Shaping a nanobody to a mixed surface on flavodoxin

The site considered here, on a flavodoxin from Eubacteriales, poses a problem of mixed chemistry. Its helices set greasy valine and methionine side chains beside charged lysines, while its loops offer glycines, serines and exposed backbone. A binder must cover the nonpolar parts without leaving buried polar groups unpaired. All structures and outcomes below are computed, and none has been confirmed by experiment.

The target sequence is: MANILTVYYSKKGENYFDGKIKSISKGNTEIIAEMIQKNVGGDIFEIDRAIPYPNNYKECVKESVKEMKENARPKLKEYLDNLDKYDTIFVGYPSWCGTMPMVLFSFLENYNLESKTIIPFCTNEGSGMGSSEADLRRICKGAKVLDGLSIKGSEASKSEEIVSKWAKQRASL

The starting nanobody is: QVQLQESGGGLVQPGGSLRLSCAASGTTYILFAAGWYRQAPGKERELVASIAGEIITEYAESVEGRFTISRDNVKNTLYLQMNSLKPEDTAMYYCRDDIRDSWGQGTQVTVSS

Backbone model:
Amino acid sequence: MANILTVYYSKKGENYFDGKIKSISKGNTEIIAEMIQKNVGGDIFEIDRAIPYPNNYKECVKESVKEMKENARPKLKEYLDNLDKYDTIFVGYPSWCGTMPMVLFSFLENYNLESKTIIPFCTNEGSGMGSSEADLRRICKGAKVLDGLSIKGSEASKSEEIVSKWAKQRASL
Amino acid sequence: QVQLQESGGGLVQPGGSLRLSCAASGTTYILFAAGWYRQAPGKERELVASIAGEIITEYAESVEGRFTISRDNVKNTLYLQMNSLKPEDTAMYYCRDDIRDSWGQGTQVTVSS
């Protein structure tokens, strides 16, 4: 059995949720990440920016746009020492600016991912994976980046059957 | 290399309406932060309307209540619905991807009797 890590960033508080701005106590990506770990085992790690993103939706969007324009690598609250023991890494994020949040770049670029299998999953309100898979293939040098799973964030809590089947299938590769 | 192509401009009488479209191609990125700008002869290019994220919009004071920006993420197309047009709205209108600093070629809007 492969050693599995599920790593993710998730926004709680104000999110665009089913056509409205809604404050949520647990982020949609976190919900999916926990379902993956429940169904395939392994370790789980939450990526967070050292200084949290604004709770307010409008302010968070402004900051995400700024990070994208600057090609920023925000400082993270915490890193893992290394990822050597993991063969397979599920990588989860909300869709920001048509790709993944810049904190994902900060985290992933910090490690040697050669020979690892990277399995993306993305929460969004219908925009899909965007450019995130291409970005992952570019920054995860020497890794095998699989096609990811796109989940509508407002349906995250109802998605366990789909997520379970997908995660088990991907983990057995 | 995002490429932006505006359409929908033309000649219209005061009080009339036009809908501008901006189709994005050459990229898999959606127009997450984008806007419409205009430039009248002898004047500086100015922001007309912008959109960021799913629902955040901003409008120049001179067009608020009359113009509406929107985006179709499936078609990757930005729109500007212009109602109650005034002669002062006469300008070349440009679409911009605010993240990548890409501009379209522009479409002329002329409001004249």

Numbering runs sequentially along each chain and follows no antibody scheme. Each candidate is built on, and compared with, the best design so far, called the reference. Mutations are always in the binder.

The first candidate is p.Ile30Pro + p.Phe32Trp, in CDR1. Ile30 grazes the target's Gly98 and Ser127, and Phe32 rests on its Val61, Val65 and Cys97. The pair yields a tighter predicted binder and becomes the reference. Pro30 settles on the target's Gly98 and Trp32 on its Cys97, while the binder's Glu58 and Asp101 gain salt bridges to the target's Lys58 and Lys69, respectively. Proline may steady the loop, but neither mutation can be credited alone.

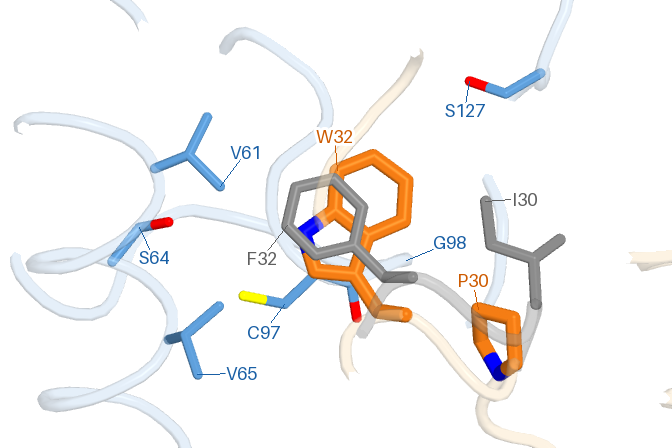
p.Ile30Pro + p.Phe32Trp near the target's Val61, Val65, Cys97 and Gly98, with old side chains gray, new ones orange and target residues blue. The close-ups each come from a single predicted structure, whose polar contacts are dashed; some don't hold up in repeat predictions, and the text doesn't count them.

Next, p.Tyr29Arg replaces a CDR1 ring that lies against the target's Met68, Thr99, Ser131 and Asp135 and hydrogen-bonds to the last. Predicted engagement wanes, and the reference stands. Arginine forms a salt bridge with the target's Asp135 and a hydrogen bond with its Ser131, but leaves Met68, and the binder's Thr28 loses its own bond to Ser131. The new charge pair apparently does not repay these losses.

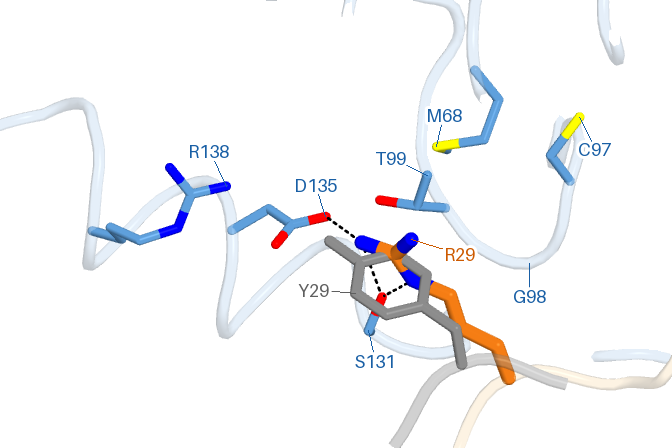
p.Tyr29Arg beside the target's Met68, Ser131 and Asp135.

In CDR2, p.Glu54Val + p.Ile55Leu alters neighbours that both touch the target's Tyr16. Glu54 also makes a backbone hydrogen bond to the target's Tyr57, and Ile55 reaches its Ile21. Predicted affinity falls steeply, and the pair is dropped. The contacts with Tyr16 and Ile21 survive, but the backbone bond goes, along with the binder's Ile56 packing on Tyr57 and its Glu58 salt bridge. The loop seems to sit less well, through either mutation or both.

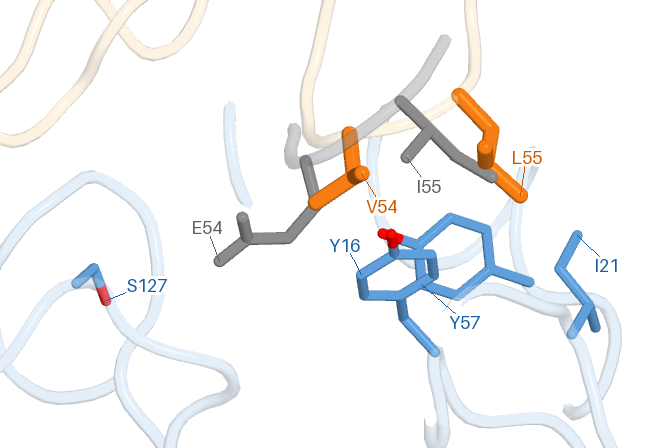
p.Glu54Val + p.Ile55Leu with the target's Tyr16, Ile21 and Tyr57.

The candidate p.Trp32Tyr + p.Asp98Arg changes the ring on the target's Cys97 and a CDR3 acid at the fringe of its Lys69. It compromises predicted affinity and is discarded. Tyr32 touches the target's Val65 as well as Cys97, and Arg98 remains marginal. A positive charge near lysine could be unwelcome, but the contacts offer no clear explanation.

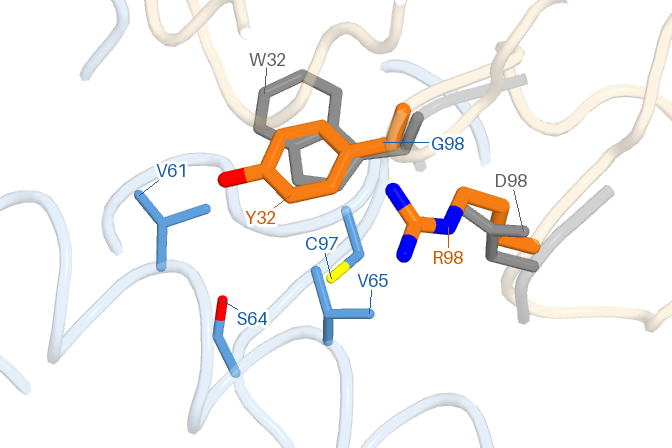
p.Trp32Tyr + p.Asp98Arg, with the target's Val61, Val65 and Cys97 drawn.

With p.Ile55Gly, CDR2 gives up a side chain that packs against the target's Tyr16 and Ile21. Here the mutation raises predicted binding, and it is carried forward. Gly55 only brushes Tyr16, but the binder's Trp32 now reaches the target's Val61 and Val65, and its Glu54 reaches Asn124, although its Ala33 draws back from Val65. Less bulk, or a more flexible backbone, plausibly lets other residues seat better.

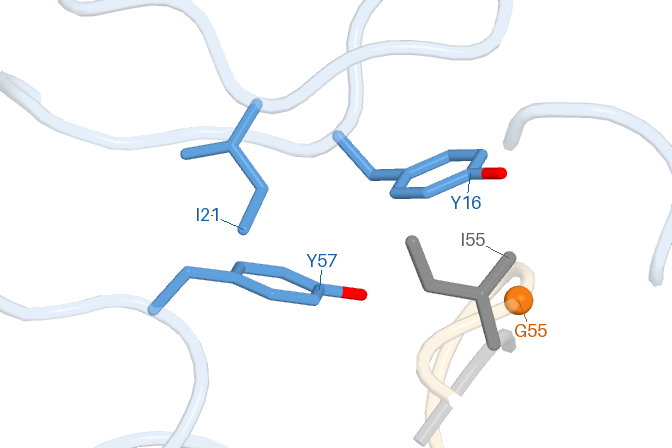
p.Ile55Gly facing the target's Tyr16, Ile21 and Tyr57.

On this reference, p.Trp32Tyr alone replaces an indole that spans the target's Val61, Val65, Trp96 and Cys97. It leaves the modelled hold looser, so tryptophan stays. Tyrosine misses Val61, and the binder's Asp98 loses a backbone hydrogen bond to the target's Lys69. The smaller, more polar ring probably covers this hydrophobic patch less well.

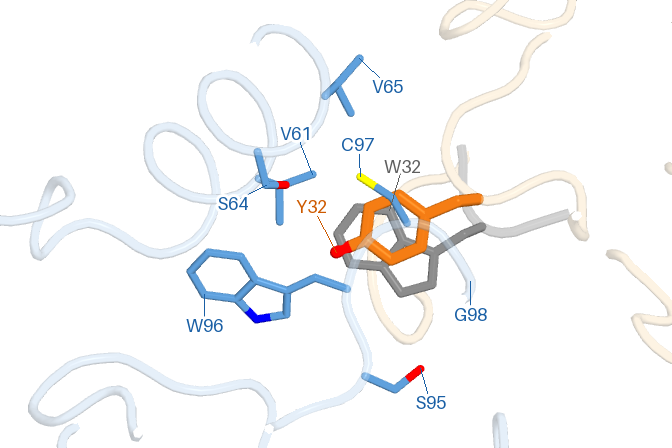
p.Trp32Tyr against the target's Val61, Val65, Trp96 and Cys97.

The pair p.Ala33Gly + p.Gly55Glu concerns small residues in faint contact with the target's Val65 and Tyr16, respectively. It yields a far looser predicted binder and is rejected. No reliable bound arrangement emerges, so new contacts cannot be described. Renewed bulk at position 55 or a slackened CDR1 could be responsible.

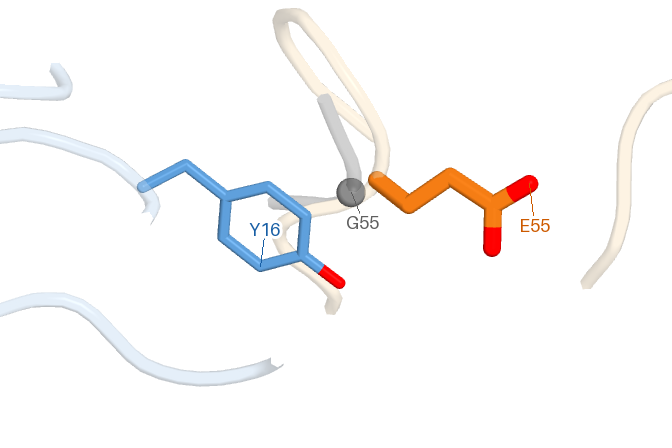
p.Gly55Glu near the target's Tyr16.

In p.Ala52Val + p.Asp101Gln, the CDR2 alanine scarcely meets the target's Val61, while the CDR3 aspartate forms a salt bridge with its Lys69. Predicted engagement wanes sharply, and neither mutation is kept. Val52 packs against Val61, but the binder's Trp32 shifts from the target's Val61 and Val65 toward Ser95, and neutral Gln101 cannot sustain the salt bridge. Crowding of the indole and loss of the charge pair are both plausible causes.

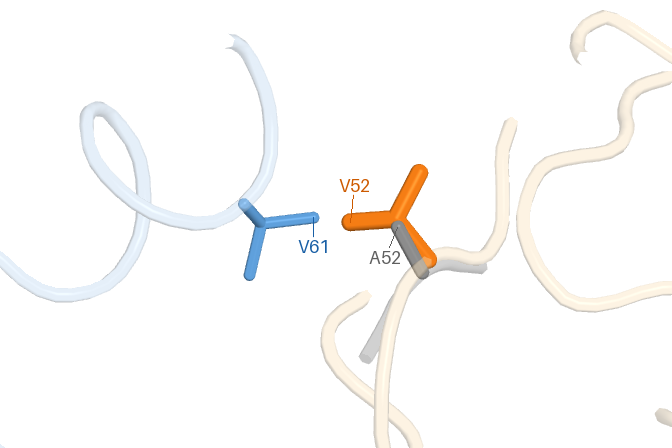
p.Ala52Val next to the target's Val61.

Next comes p.Glu54Gln + p.Arg100Trp. Glu54 lies against the target's Tyr16, Asn124 and Glu125, with hydrogen bonds to Tyr57, Ser127 and the Glu125 backbone; Arg100 in CDR3 bonds to the backbone of the target's Cys97. Predicted affinity falls, leaving the reference in place. Gln54 gains a bond to the target's Ser95 backbone but loses Ser127 and Asn124, Trp100 trades its position's hydrogen bond for packing on the target's Met68, and the binder's Trp32 again leaves the valines. The original polar groups may fit these loops better, though the effects cannot be separated.

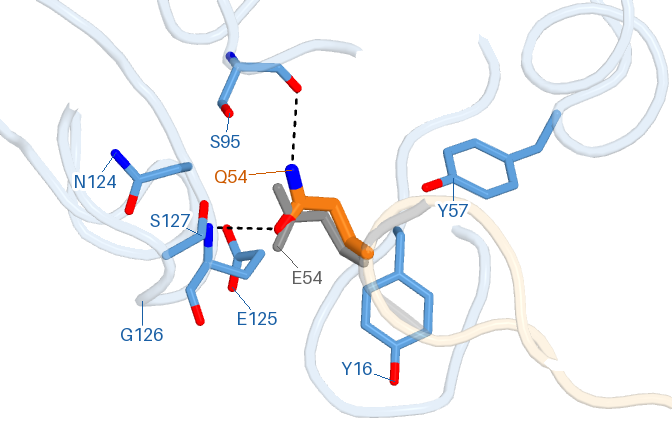
p.Glu54Gln among the target's Tyr16, Tyr57, Ser95, Glu125 and Ser127.

The candidate p.Ile56Gln + p.Ile99Val changes a CDR2 residue resting on the target's Tyr16, Ile21, Tyr57 and Lys58, and a CDR3 residue on its Val65, Met68 and Cys97. It largely spares predicted affinity, and the reference is retained. Gln56 keeps Ile21 and Tyr57 and bonds to the Lys58 backbone, while Val99 keeps only Cys97. CDR1 contacts also shift, and gains and losses seem to cancel.

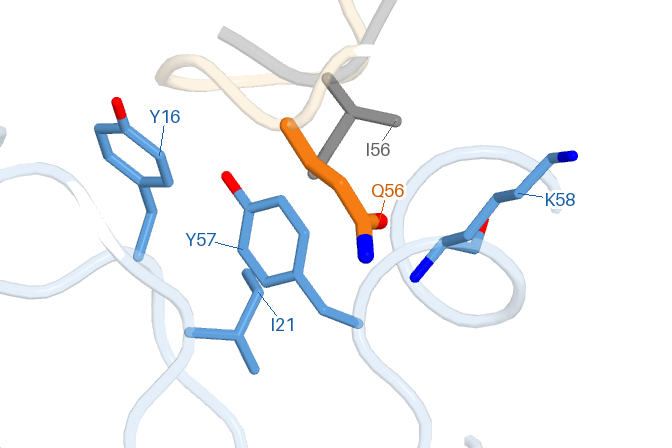
p.Ile56Gln beside the target's Tyr16, Ile21, Tyr57 and Lys58.

Now p.Tyr29Arg is applied to the reference containing Gly55, where the tyrosine touches the target's Met68, Thr99 and Ser131 and hydrogen-bonds to Ser131 and Asp135. Here it keeps predicted binding about steady and is not adopted. Arginine again pairs with Asp135 and bonds to Ser131, while the binder's Thr28 again loses its bond. The contacts do not show why this exchange costs less than before, but its effect evidently depends on context.

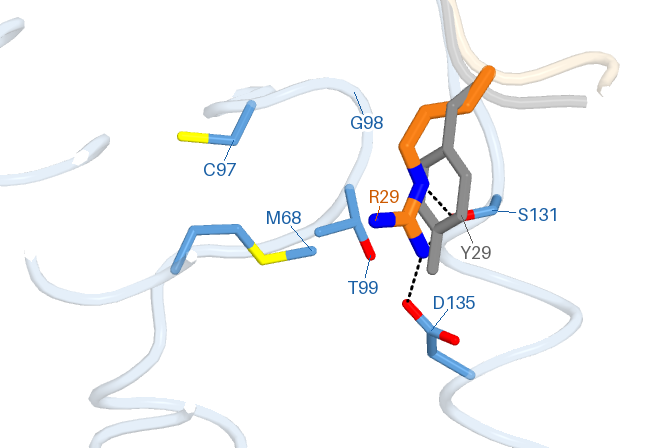
p.Tyr29Arg with the target's Met68, Gly98, Ser131 and Asp135.

The pair p.Trp32Pro + p.Ile99Leu alters residues that share the target's Val65 and Cys97, with the indole also covering its Val61 and Trp96 and the isoleucine its Met68. It leaves the modelled hold much looser and is set aside. Pro32 retains only Cys97, Leu99 moves from Cys97 toward the target's Lys69, and the binder's Thr28, Tyr29 and Pro30 all lose interactions. Proline probably leaves the patch uncovered and distorts CDR1, though leucine may contribute.

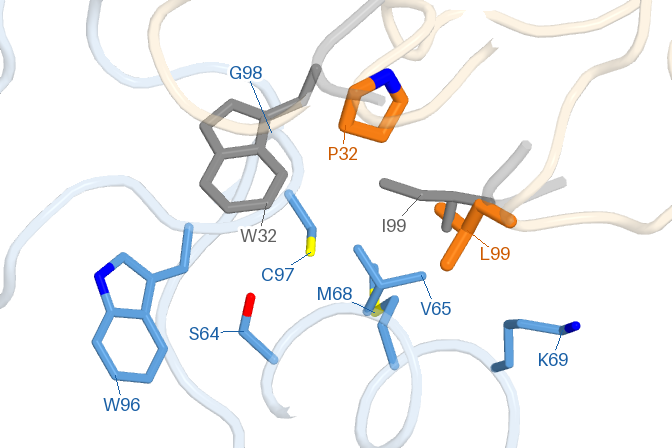
p.Trp32Pro + p.Ile99Leu around the target's Val65, Met68, Lys69, Trp96 and Cys97.

In p.Tyr29Ile + p.Ile56Val, the tyrosine again starts from the target's Met68, Thr99, Ser131 and Asp135, and the isoleucine from its Tyr16, Ile21, Tyr57 and Lys58. The result is a looser predicted binder, which is not kept. Val56 preserves its partners, whereas Ile29 touches only Ser131 and makes no hydrogen bond. This suggests, without isolating the cause, that position 29 benefits from reach and a polar tip.

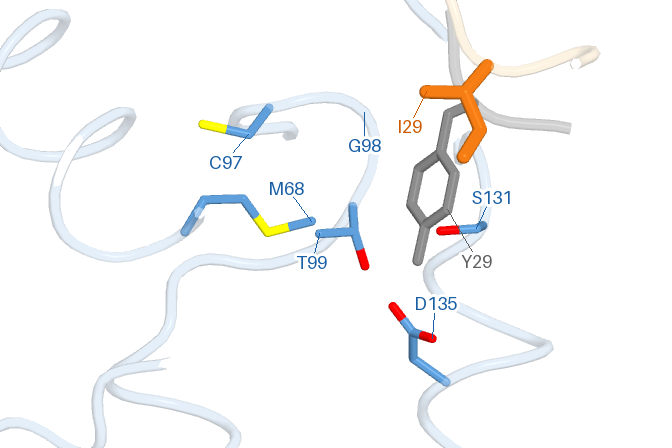
p.Tyr29Ile near the target's Met68, Thr99, Ser131 and Asp135.

The candidate p.Thr28Ile + p.Tyr29Arg replaces a threonine hydrogen-bonded to the target's Ser131 together with the tyrosine beside it, which bonds to Ser131 and Asp135. Predicted engagement intensifies, and this becomes the reference. Ile28 packs on the target's Gly130 and Ser131, and Arg29 lies along its Cys97 and Gly98 and bonds to Ser131, with no salt bridge to Asp135. Since arginine alone makes little difference on the same reference, the gain points to isoleucine, at least in this pairing. Threonine loses its bond beside arginine anyway, so nonpolar packing may be a better use of the position.

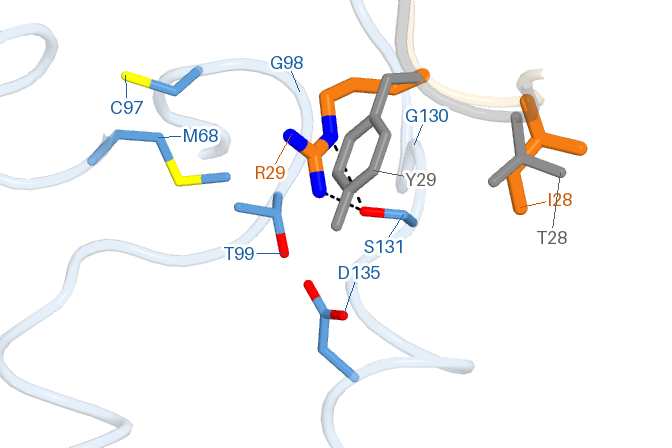
p.Thr28Ile + p.Tyr29Arg along the target's Cys97, Gly98, Gly130 and Ser131.

Then p.Ile28Val + p.Ile56Leu modifies the residues now resting on the target's Gly130 and Ser131 and on its Tyr57 and Lys58. Predicted affinity falls, and the reference holds. Leu56 keeps the same partners, but Val28 no longer reaches Gly130, and the binder's Arg29 loses the target's Cys97. The shorter side chain at position 28 is the likelier cause, though it is not tested alone.

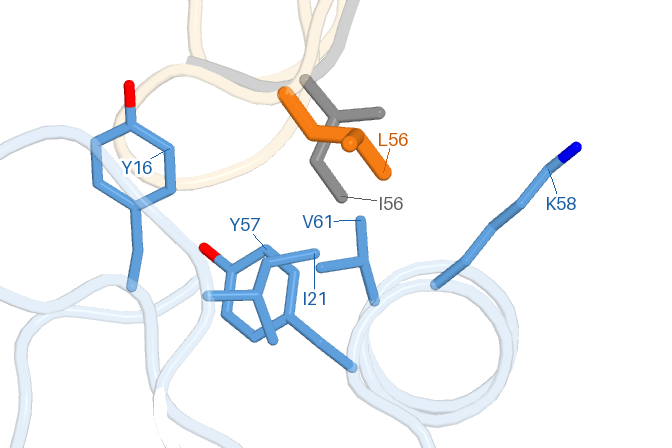
p.Ile56Leu against the target's Tyr57 and Lys58.

The best design overall is therefore p.Thr28Ile + p.Tyr29Arg + p.Ile30Pro + p.Phe32Trp + p.Ile55Gly. It is predicted to bind far better than the start, through a confidently modelled interface.

Its sequence is: QVQLQESGGGLVQPGGSLRLSCAASGTIRPLWAAGWYRQAPGKERELVASIAGEGITEYAESVEGRFTISRDNVKNTLYLQMNSLKPEDTAMYYCRDDIRDSWGQGTQVTVSS

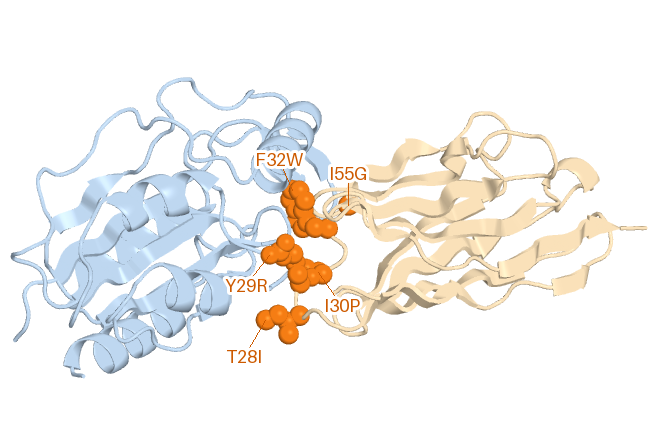
The final complex, with the target pale blue, the binder pale orange and side chains that differ from the start as orange spheres.

For this target, the predictions favor a large aromatic at binder position 32, tryptophan over tyrosine, covering the target's Val61, Val65, Trp96 and Cys97, with nonpolar Ile99 alongside. They favor Ile28 paired with the long, hydrogen-bonding Arg29, and Pro30 beside them, to follow the target's loops around Gly98 and Ser131. In CDR2 they favor glycine at 55 and retain Glu54 for hydrogen bonds to the target's Tyr57, Glu125 and Ser127, while position 56, on its Tyr57 and Lys58, appears more tolerant. In CDR3 they support keeping Asp101 opposite the target's Lys69. They argue against shrinking position 32 or restoring bulk at 55 and, on the weaker evidence of paired mutations, against enlarging 52, shortening 28, making 29 nonpolar or removing the acids at 54 and 101.